# Fitting a nanobody to a bAvd-like domain

The site on this bacterial bAvd-like domain-containing protein poses a mixed chemical problem. Its largely helical surface sets acidic and amide side chains, which need polar partners, beside methionines and aromatic rings, which favor nonpolar cover. A binder has to accommodate both at close quarters.

Target sequence: MNDLDIPIFKKTYELYKTFYAIRQTVPKQDRYALWQKCENMLLDIMEHIMIGGQVPKQQKLPFLEKASTEINMFRIFVRLAKDIKAIDTKKYILLQEHIDEIGRMLGGWIKSIKDGR

Starting nanobody: QVQLVESGGGLVQAGGSLRLSCAASGSTEDIFLMGWYRQAPGKQRDFLAVIGRRGGTAYADSVKGRFTISRDNAKNTAYLQMNSLKVEDTAVYYCAARTIPGPDFDYWGQGTQVTVSS

Modelled complex:
Amino acid sequence: MNDLDIPIFKKTYELYKTFYAIRQTVPKQDRYALWQKCENMLLDIMEHIMIGGQVPKQQKLPFLEKASTEINMFRIFVRLAKDIKAIDTKKYILLQEHIDEIGRMLGGWIKSIKDGR
Amino acid sequence: QVQLVESGGGLVQAGGSLRLSCAASGSTEDIFLMGWYRQAPGKQRDFLAVIGRRGGTAYADSVKGRFTISRDNAKNTAYLQMNSLKVEDTAVYYCAARTIPGPDFDYWGQGTQVTVSS
């Protein structure tokens, strides 16, 4: 419960800070549409990870699987943001590095629960 | 700094209902989760329910269907609606809050007594 949720929450919090800092460079037309949708996804990811960390073991999986689905959707939307030039390649790579790390951590956590530990 | 104050506890007959409130003050913009726990005499503190800022909820199996957690973000208040109360629900009920960045609940209220008589 506690050891697994501390590192992943910190990484998700760092992703949010990086994402938020980029907002000022996103063109105004995308800021309140695509980027706002991305922010809402990220806030939902953070909440589902936090709830998953807090609840007893047999209630964790639905929240972690939802977070995993959401991070994969977020990955796609960040790629879309690069493709439409709402963010440059450097910002895209930085965000994807965070997303990949969180995805691996979620996958490991989900596997640990399914293995019945 | 966050302070939490519970209210709404008291004496109630089995089958009855109570609504607990937990008012948060201080740096409330940092609160991600609010939760309710209870502790009966001689027992460990038990998880009951948790609610996130965006409305996600989870419940302990022992209270699912009878208890409902809610929160009013504008008032920085969480509520626990307790229906179909049983004598086993007698305990001190604690509100808790988890803030950014926090691995566990960082702040706890002083508790409110709920006593269910048969």

Residues are numbered sequentially along each chain, without an antibody numbering scheme. Both the structures and the changes in binding come from computation rather than measurement.

At the outset, the nanobody's CDR1 loop rests on the target's Met46 and Met50, CDR2 runs past Asp44 and Glu47, and CDR3 reaches Tyr13 and Gln54.

## Tyr59 to His

Changing Tyr59 to His in CDR2 is predicted to strengthen binding, and the design becomes the running best. Both residues hydrogen-bond to the target's Gln59 through the backbone, so this contact does not explain the gain. Neighboring framework residues may contribute: Phe47 now lies against the target's Val55, and Asp61 against its Gln59.

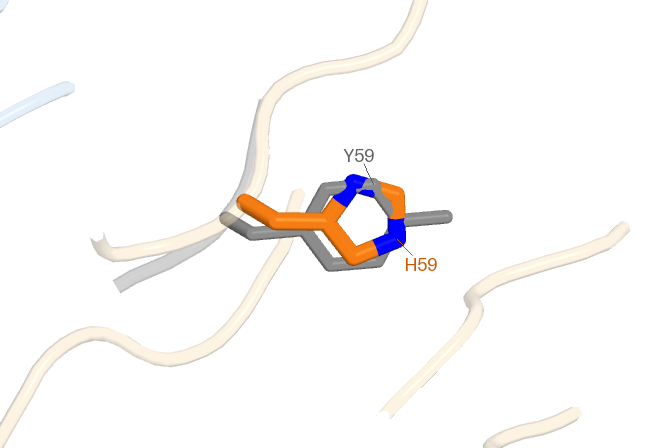
Tyr59 to His, with the old side chain gray and the new one orange; target residues, blue in these close-ups, are too distant to be drawn here. In every panel, a dashed line is a polar contact in that particular model; the discussion ignores those that don't recur across predictions.

## Arg53 to Asn and Gly56 to Thr

With Arg53 to Asn and Gly56 to Thr in CDR2, the nanobody is expected to be a stronger binder, and both substitutions are kept. Each position retains its backbone hydrogen bond to the target's Glu47. Thr56 adds hydrogen bonds to Glu47 and His48 and nestles against Ile51 and Phe63. Its hydroxyl and methyl groups plausibly suit this half-polar patch, although the effect of Asn53 cannot be separated.

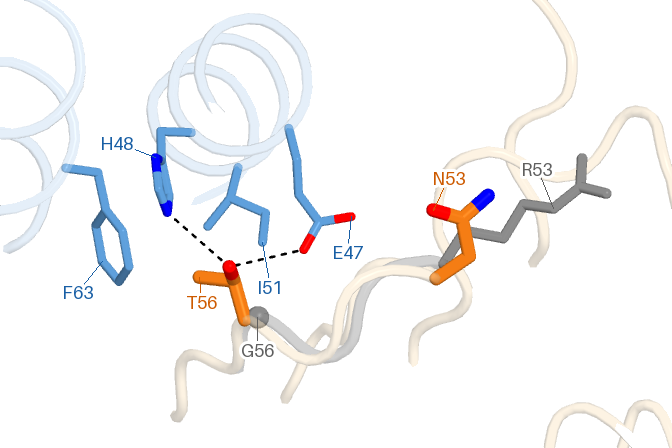
Arg53 to Asn and Gly56 to Thr, with the target's Glu47, His48, Ile51 and Phe63.

## Phe32 to Lys and Arg54 to Lys

Replacing Phe32 with Lys in CDR1 and Arg54 with Lys in CDR2 is predicted to weaken binding, so the running best stands. Phe32 covers the target's Tyr13, Met46 and Met50, whereas Lys32 reaches only Met50. Lys54 preserves arginine's contacts, including the salt bridge to the target's Asp44, but the binder's Thr56 loses His48. Either substitution could be responsible.

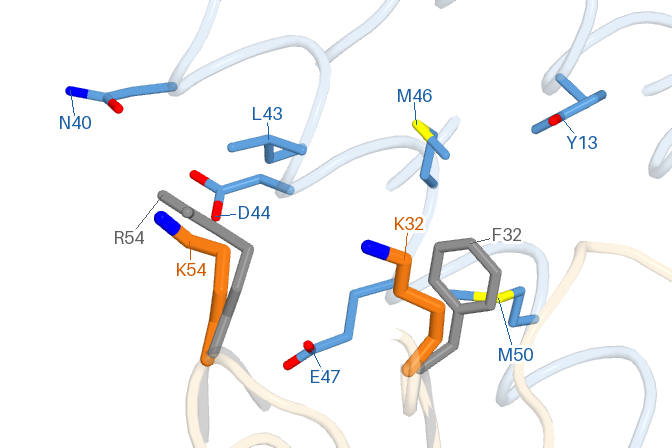
Phe32 to Lys and Arg54 to Lys, with target residues including Tyr13, Asp44, Met46 and Met50.

## Val50 to Pro and Asp104 to Ser

Val50 to Pro in CDR2, paired with Asp104 to Ser in CDR3, is predicted to be damaging and is dropped. Pro50 still meets the target's Ile51, and position 104 remains peripheral. However, the binder's Asp61 loses its backbone hydrogen bond and packing with the target's Gln59. Proline's constrained backbone may disturb this region.

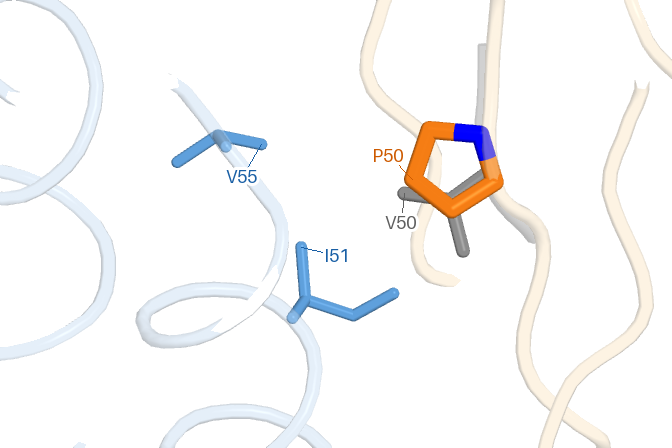
Val50 to Pro, with the target's Ile51 and Val55.

## Phe32 to Arg and Arg98 to Gln

Phe32 to Arg in CDR1 and Arg98 to Gln in CDR3 are together predicted to be advantageous, giving a new running best. Arg32 gives up the target's Tyr13 but still covers Met46 and Met50, presumably with its long aliphatic stem. Gln98 stays against the target's Met50, trading a hydrogen bond to that residue's backbone for one to Gln54, a natural amide partner. The binder's Pro101 also settles onto both methionines. The gain belongs to the pair.

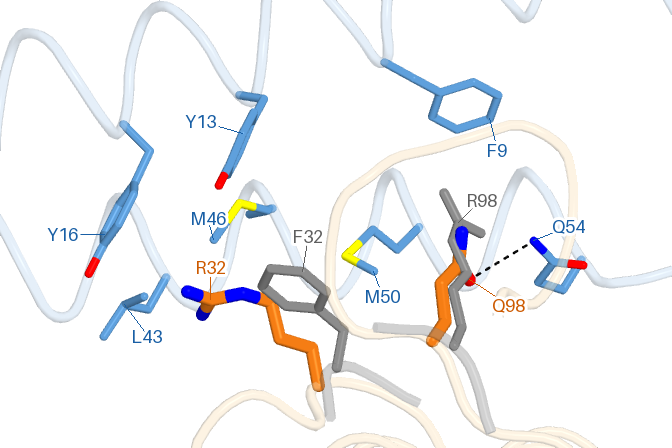
Phe32 to Arg and Arg98 to Gln, with target residues including Tyr13, Met46, Met50 and Gln54.

## Gly52 to Asp and Phe105 to Trp

Introducing Gly52 to Asp in CDR2 and Phe105 to Trp in CDR3 is predicted to weaken binding, and neither is retained. Asp52 puts a negative charge beside the target's Glu47, and the binder's Arg54 and Thr56 lose their backbone hydrogen bonds to that glutamate. Repulsion probably outweighs the new hydrogen bond from Trp105 to the target's Gln54.

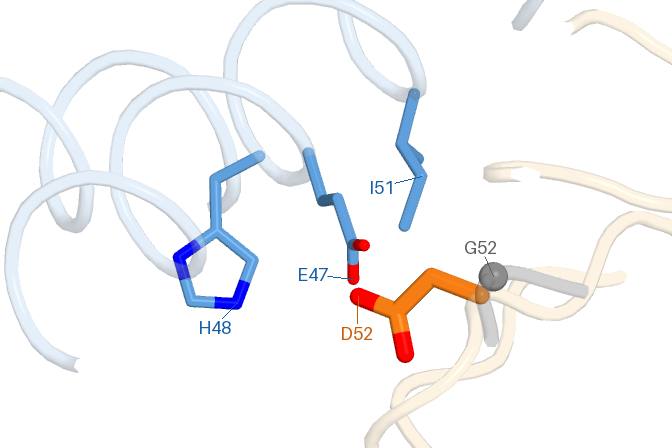
Gly52 to Asp, with the target's Glu47, His48 and Ile51.

## Arg54 to Thr and Pro103 to Leu

The design carrying Arg54 to Thr and, in CDR3, Pro103 to Leu is expected to be a much weaker binder and is set aside. Short, neutral Thr54 hydrogen-bonds to the target's Glu47 but forfeits the Asp44 salt bridge and the packing on Leu43. The binder's Thr56 also loses its hydrogen bonds to Glu47. Leu103 keeps the target's Phe9 and exchanges Met1 for Lys10. The disruption around the acids is the likelier cause.

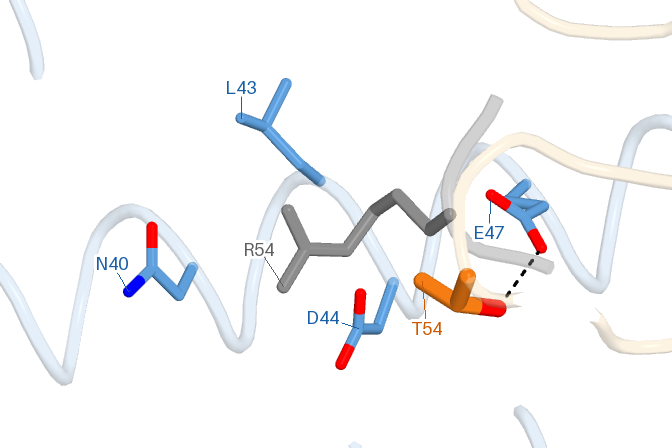
Arg54 to Thr, with the target's Asn40, Leu43, Asp44 and Glu47.

## Arg54 to Asn and Pro101 to Trp

Binding is predicted to weaken with Arg54 to Asn and, in CDR3, Pro101 to Trp, leaving the running best unchanged. Asn54 hydrogen-bonds to the target's Asp44 and Glu47 but offers no countercharge, and a new salt bridge from the binder's Arg32 to Glu47 does not rescue the design. Compact Pro101 touches the target's Phe9, Tyr13, Met46 and Met50, while bulky Trp101 keeps only Tyr13.

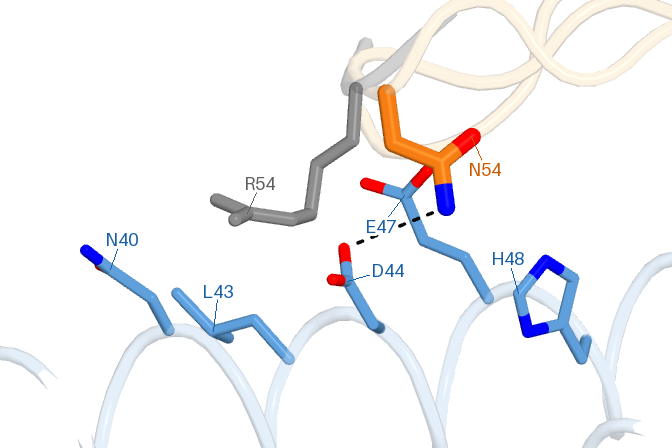
Arg54 to Asn, with target residues including Asp44 and Glu47.

## Val50 to Lys and Gly102 to Phe

Combining Val50 to Lys with Gly102 to Phe in CDR3 is predicted to be severely damaging, and the pair is discarded. Lys50 abandons the target's nonpolar Ile51 for a hydrogen bond to Gln54, and the binder's Asp61 loosens its hold on the target's Gln59. Phe102 only grazes the target's Phe9, so it may cost glycine's flexibility for little return.

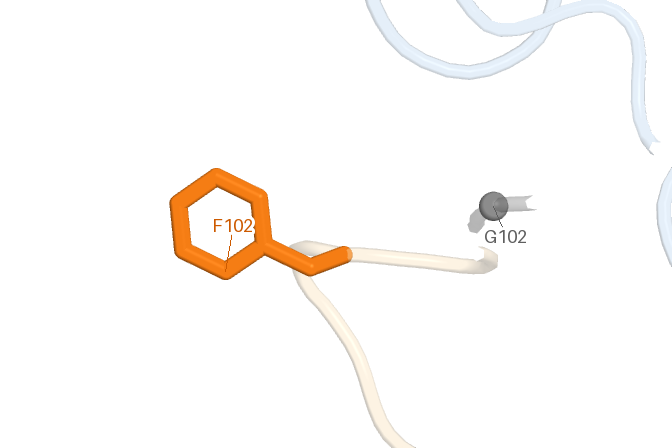
Gly102 to Phe, with the old binder laid onto the new pose and no target residue near enough to draw.

## Arg32 to Met and Arg54 to Lys

Arg32 to Met with Arg54 to Lys is expected to give a weaker binder, so both arginines stay. Met32 covers the same target methionines as Arg32. Lys54 keeps the salt bridge to the target's Asp44 but no longer packs against it or Leu43. Both designs containing Lys54 fare worse, suggesting that charge alone is insufficient, though each also changes position 32.

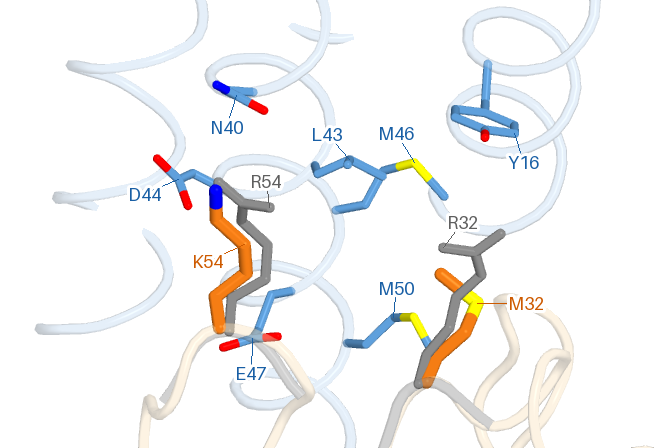
Arg32 to Met and Arg54 to Lys, with target residues including Leu43, Asp44, Met46 and Met50.

## Thr57 to Trp and Phe105 to Arg

Exchanging Thr57 for Trp in CDR2 and Phe105 for Arg is predicted to weaken binding, and neither is carried forward. Trp57 merely brushes the target's Ile51 and Phe63. Phe105 lies against the target's Gln54, whereas Arg105 finds no lasting partner, and the binder's Pro103 slips off Phe9. A ring may suit this amide better than a flexible cation does.

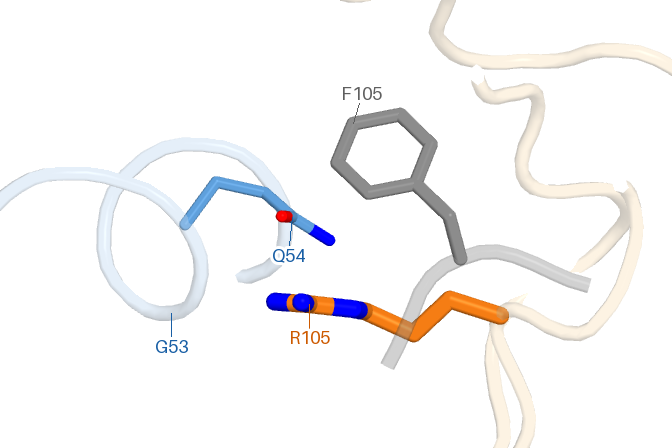
Phe105 to Arg, with the target's Gly53 and Gln54.

## Gly102 to Arg and Phe105 to Tyr

Gly102 to Arg and Phe105 to Tyr are predicted to be tolerated, with no clear change, so the running best remains. Arg102, like glycine, scarcely meets the target, showing that a large side chain can be accommodated here. Tyr105 preserves the ring contact with the target's Gln54, to which the binder's Pro103 adds a backbone hydrogen bond.

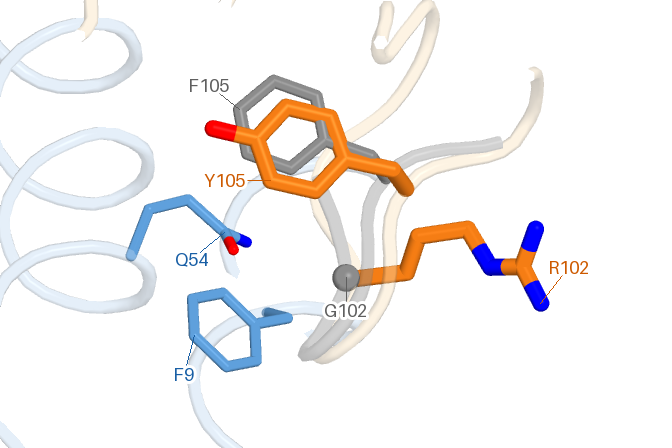
Gly102 to Arg and Phe105 to Tyr, with the target's Phe9 and Gln54.

## Ala58 to Phe and Gln98 to Thr

The pairing of Ala58 to Phe in CDR2 with Gln98 to Thr is predicted to be damaging and is not kept. Phe58 extends beyond the target's Phe63 to Val55, Pro56 and Gln59, but the binder's His59 and Asp61 lose their backbone hydrogen bonds to Gln59. Shorter Thr98 loses the bond to the target's Gln54 and hardly reaches Met50. The extra packing apparently cannot repay these losses.

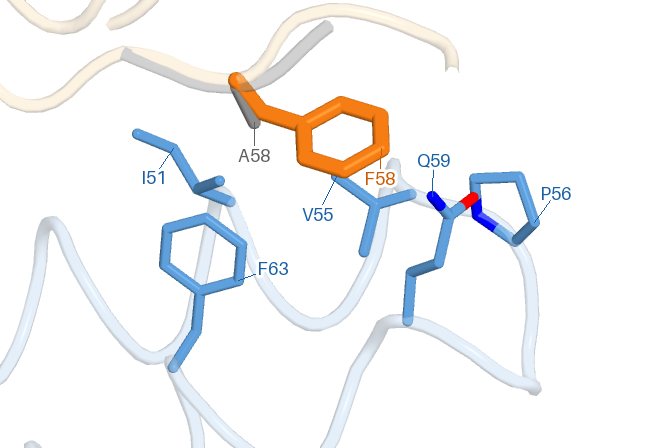
Ala58 to Phe, with the target's Ile51, Val55, Pro56, Gln59 and Phe63.

## Val50 to Phe and Pro101 to Arg

With Val50 to Phe and Pro101 to Arg, a weaker binder is expected, and the running best holds. Phe50 leaves the target's Ile51 for Gln54 and Val55. Arg101 only skims the target's Phe9, giving up proline's contacts with Tyr13 and both methionines. As with Trp101, a larger residue seems to fit this patch poorly.

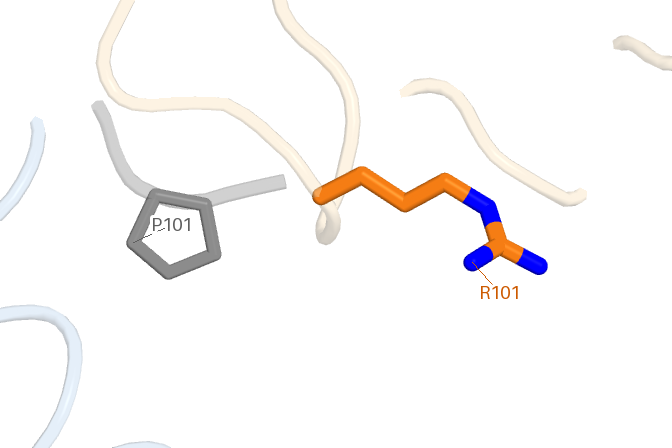
Pro101 to Arg, with the old binder laid onto the new pose and no target residue close enough to draw.

## Gly55 to Val and Pro103 to Tyr

Substituting Val for Gly55 in CDR2 and Tyr for Pro103 is predicted to weaken binding, and both are dropped. Val55 gains a backbone hydrogen bond to the target's Glu47, while Tyr103 gains one to Gln54 and packs against Ile6 and Phe9. Yet the binder's Pro101 loses Phe9 and Met46, and Arg32 also leaves Met46. Local gains may come at the neighbors' expense.

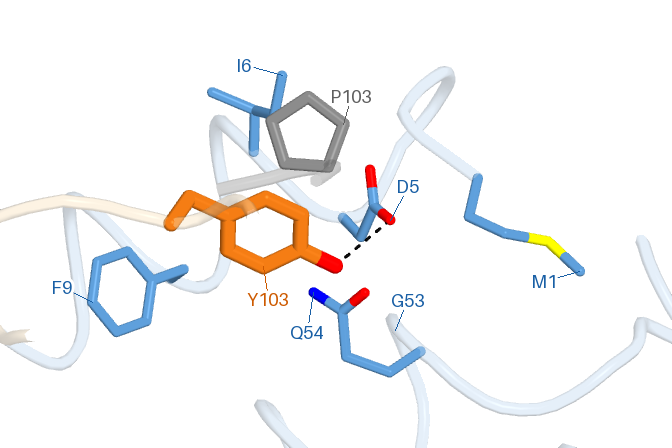
Pro103 to Tyr, with the old binder laid onto the new pose, beside target residues including Met1, Ile6, Phe9 and Gln54.

## Thr57 to Asp and Asp104 to Glu

Thr57 to Asp and Asp104 to Glu are predicted to leave binding about the same, and are not adopted. Before and after, position 57 only brushes the target's Phe63, and position 104 its Gln54. Such marginal positions probably leave room for an acid.

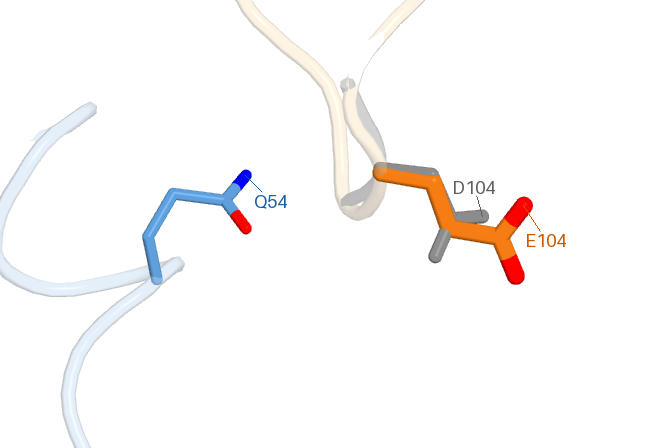
Asp104 to Glu, with the target's Gln54.

## The resulting nanobody

The best design overall carries Phe32 to Arg, Arg53 to Asn, Gly56 to Thr, Tyr59 to His and Arg98 to Gln. It is expected to be a much stronger binder than the starting nanobody, and its interface is modelled with confidence.

Final sequence: QVQLVESGGGLVQAGGSLRLSCAASGSTEDIRLMGWYRQAPGKQRDFLAVIGNRGTTAHADSVKGRFTISRDNAKNTAYLQMNSLKVEDTAVYYCAAQTIPGPDFDYWGQGTQVTVSS

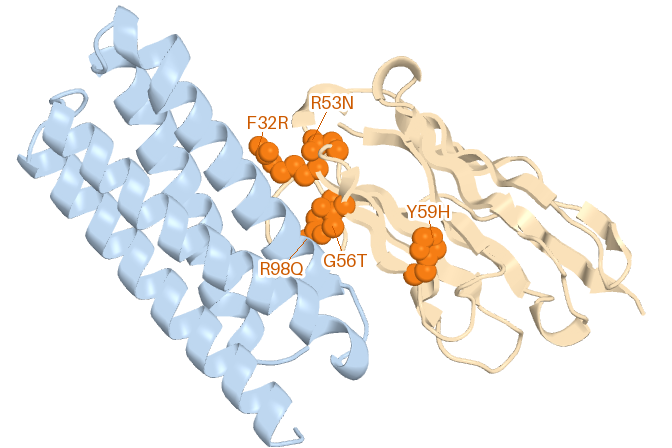
The final complex, with the target pale blue, the binder pale orange and the side chains that differ from the start as orange spheres.

## What this target asks of a binder

Because most substitutions come in pairs, preferences at single positions are inferences. Around the target's Asp44 and Glu47, the predictions favor a long, positive arginine at binder position 54, a small, hydroxyl-bearing threonine at 56, and intact backbone hydrogen bonds from CDR2. Histidine is preferred to tyrosine at 59, with Asp61 holding the target's Gln59.

On the nonpolar surface, they favor compact Pro101 across the target's Phe9, Tyr13, Met46 and Met50, flanked by the binder's Arg32 and Pro103, with Val50 against the target's Ile51. The target's Gln54 is well served by an amide at binder position 98 and a Phe or Tyr ring at 105. Binder positions 57 and 104 appear more permissive.

The predictions disfavor an acid beside the target's Glu47, shorter residues at binder position 54, and bulk at 50, 58, 101 or 103 that gains new contacts or volume by displacing established interactions.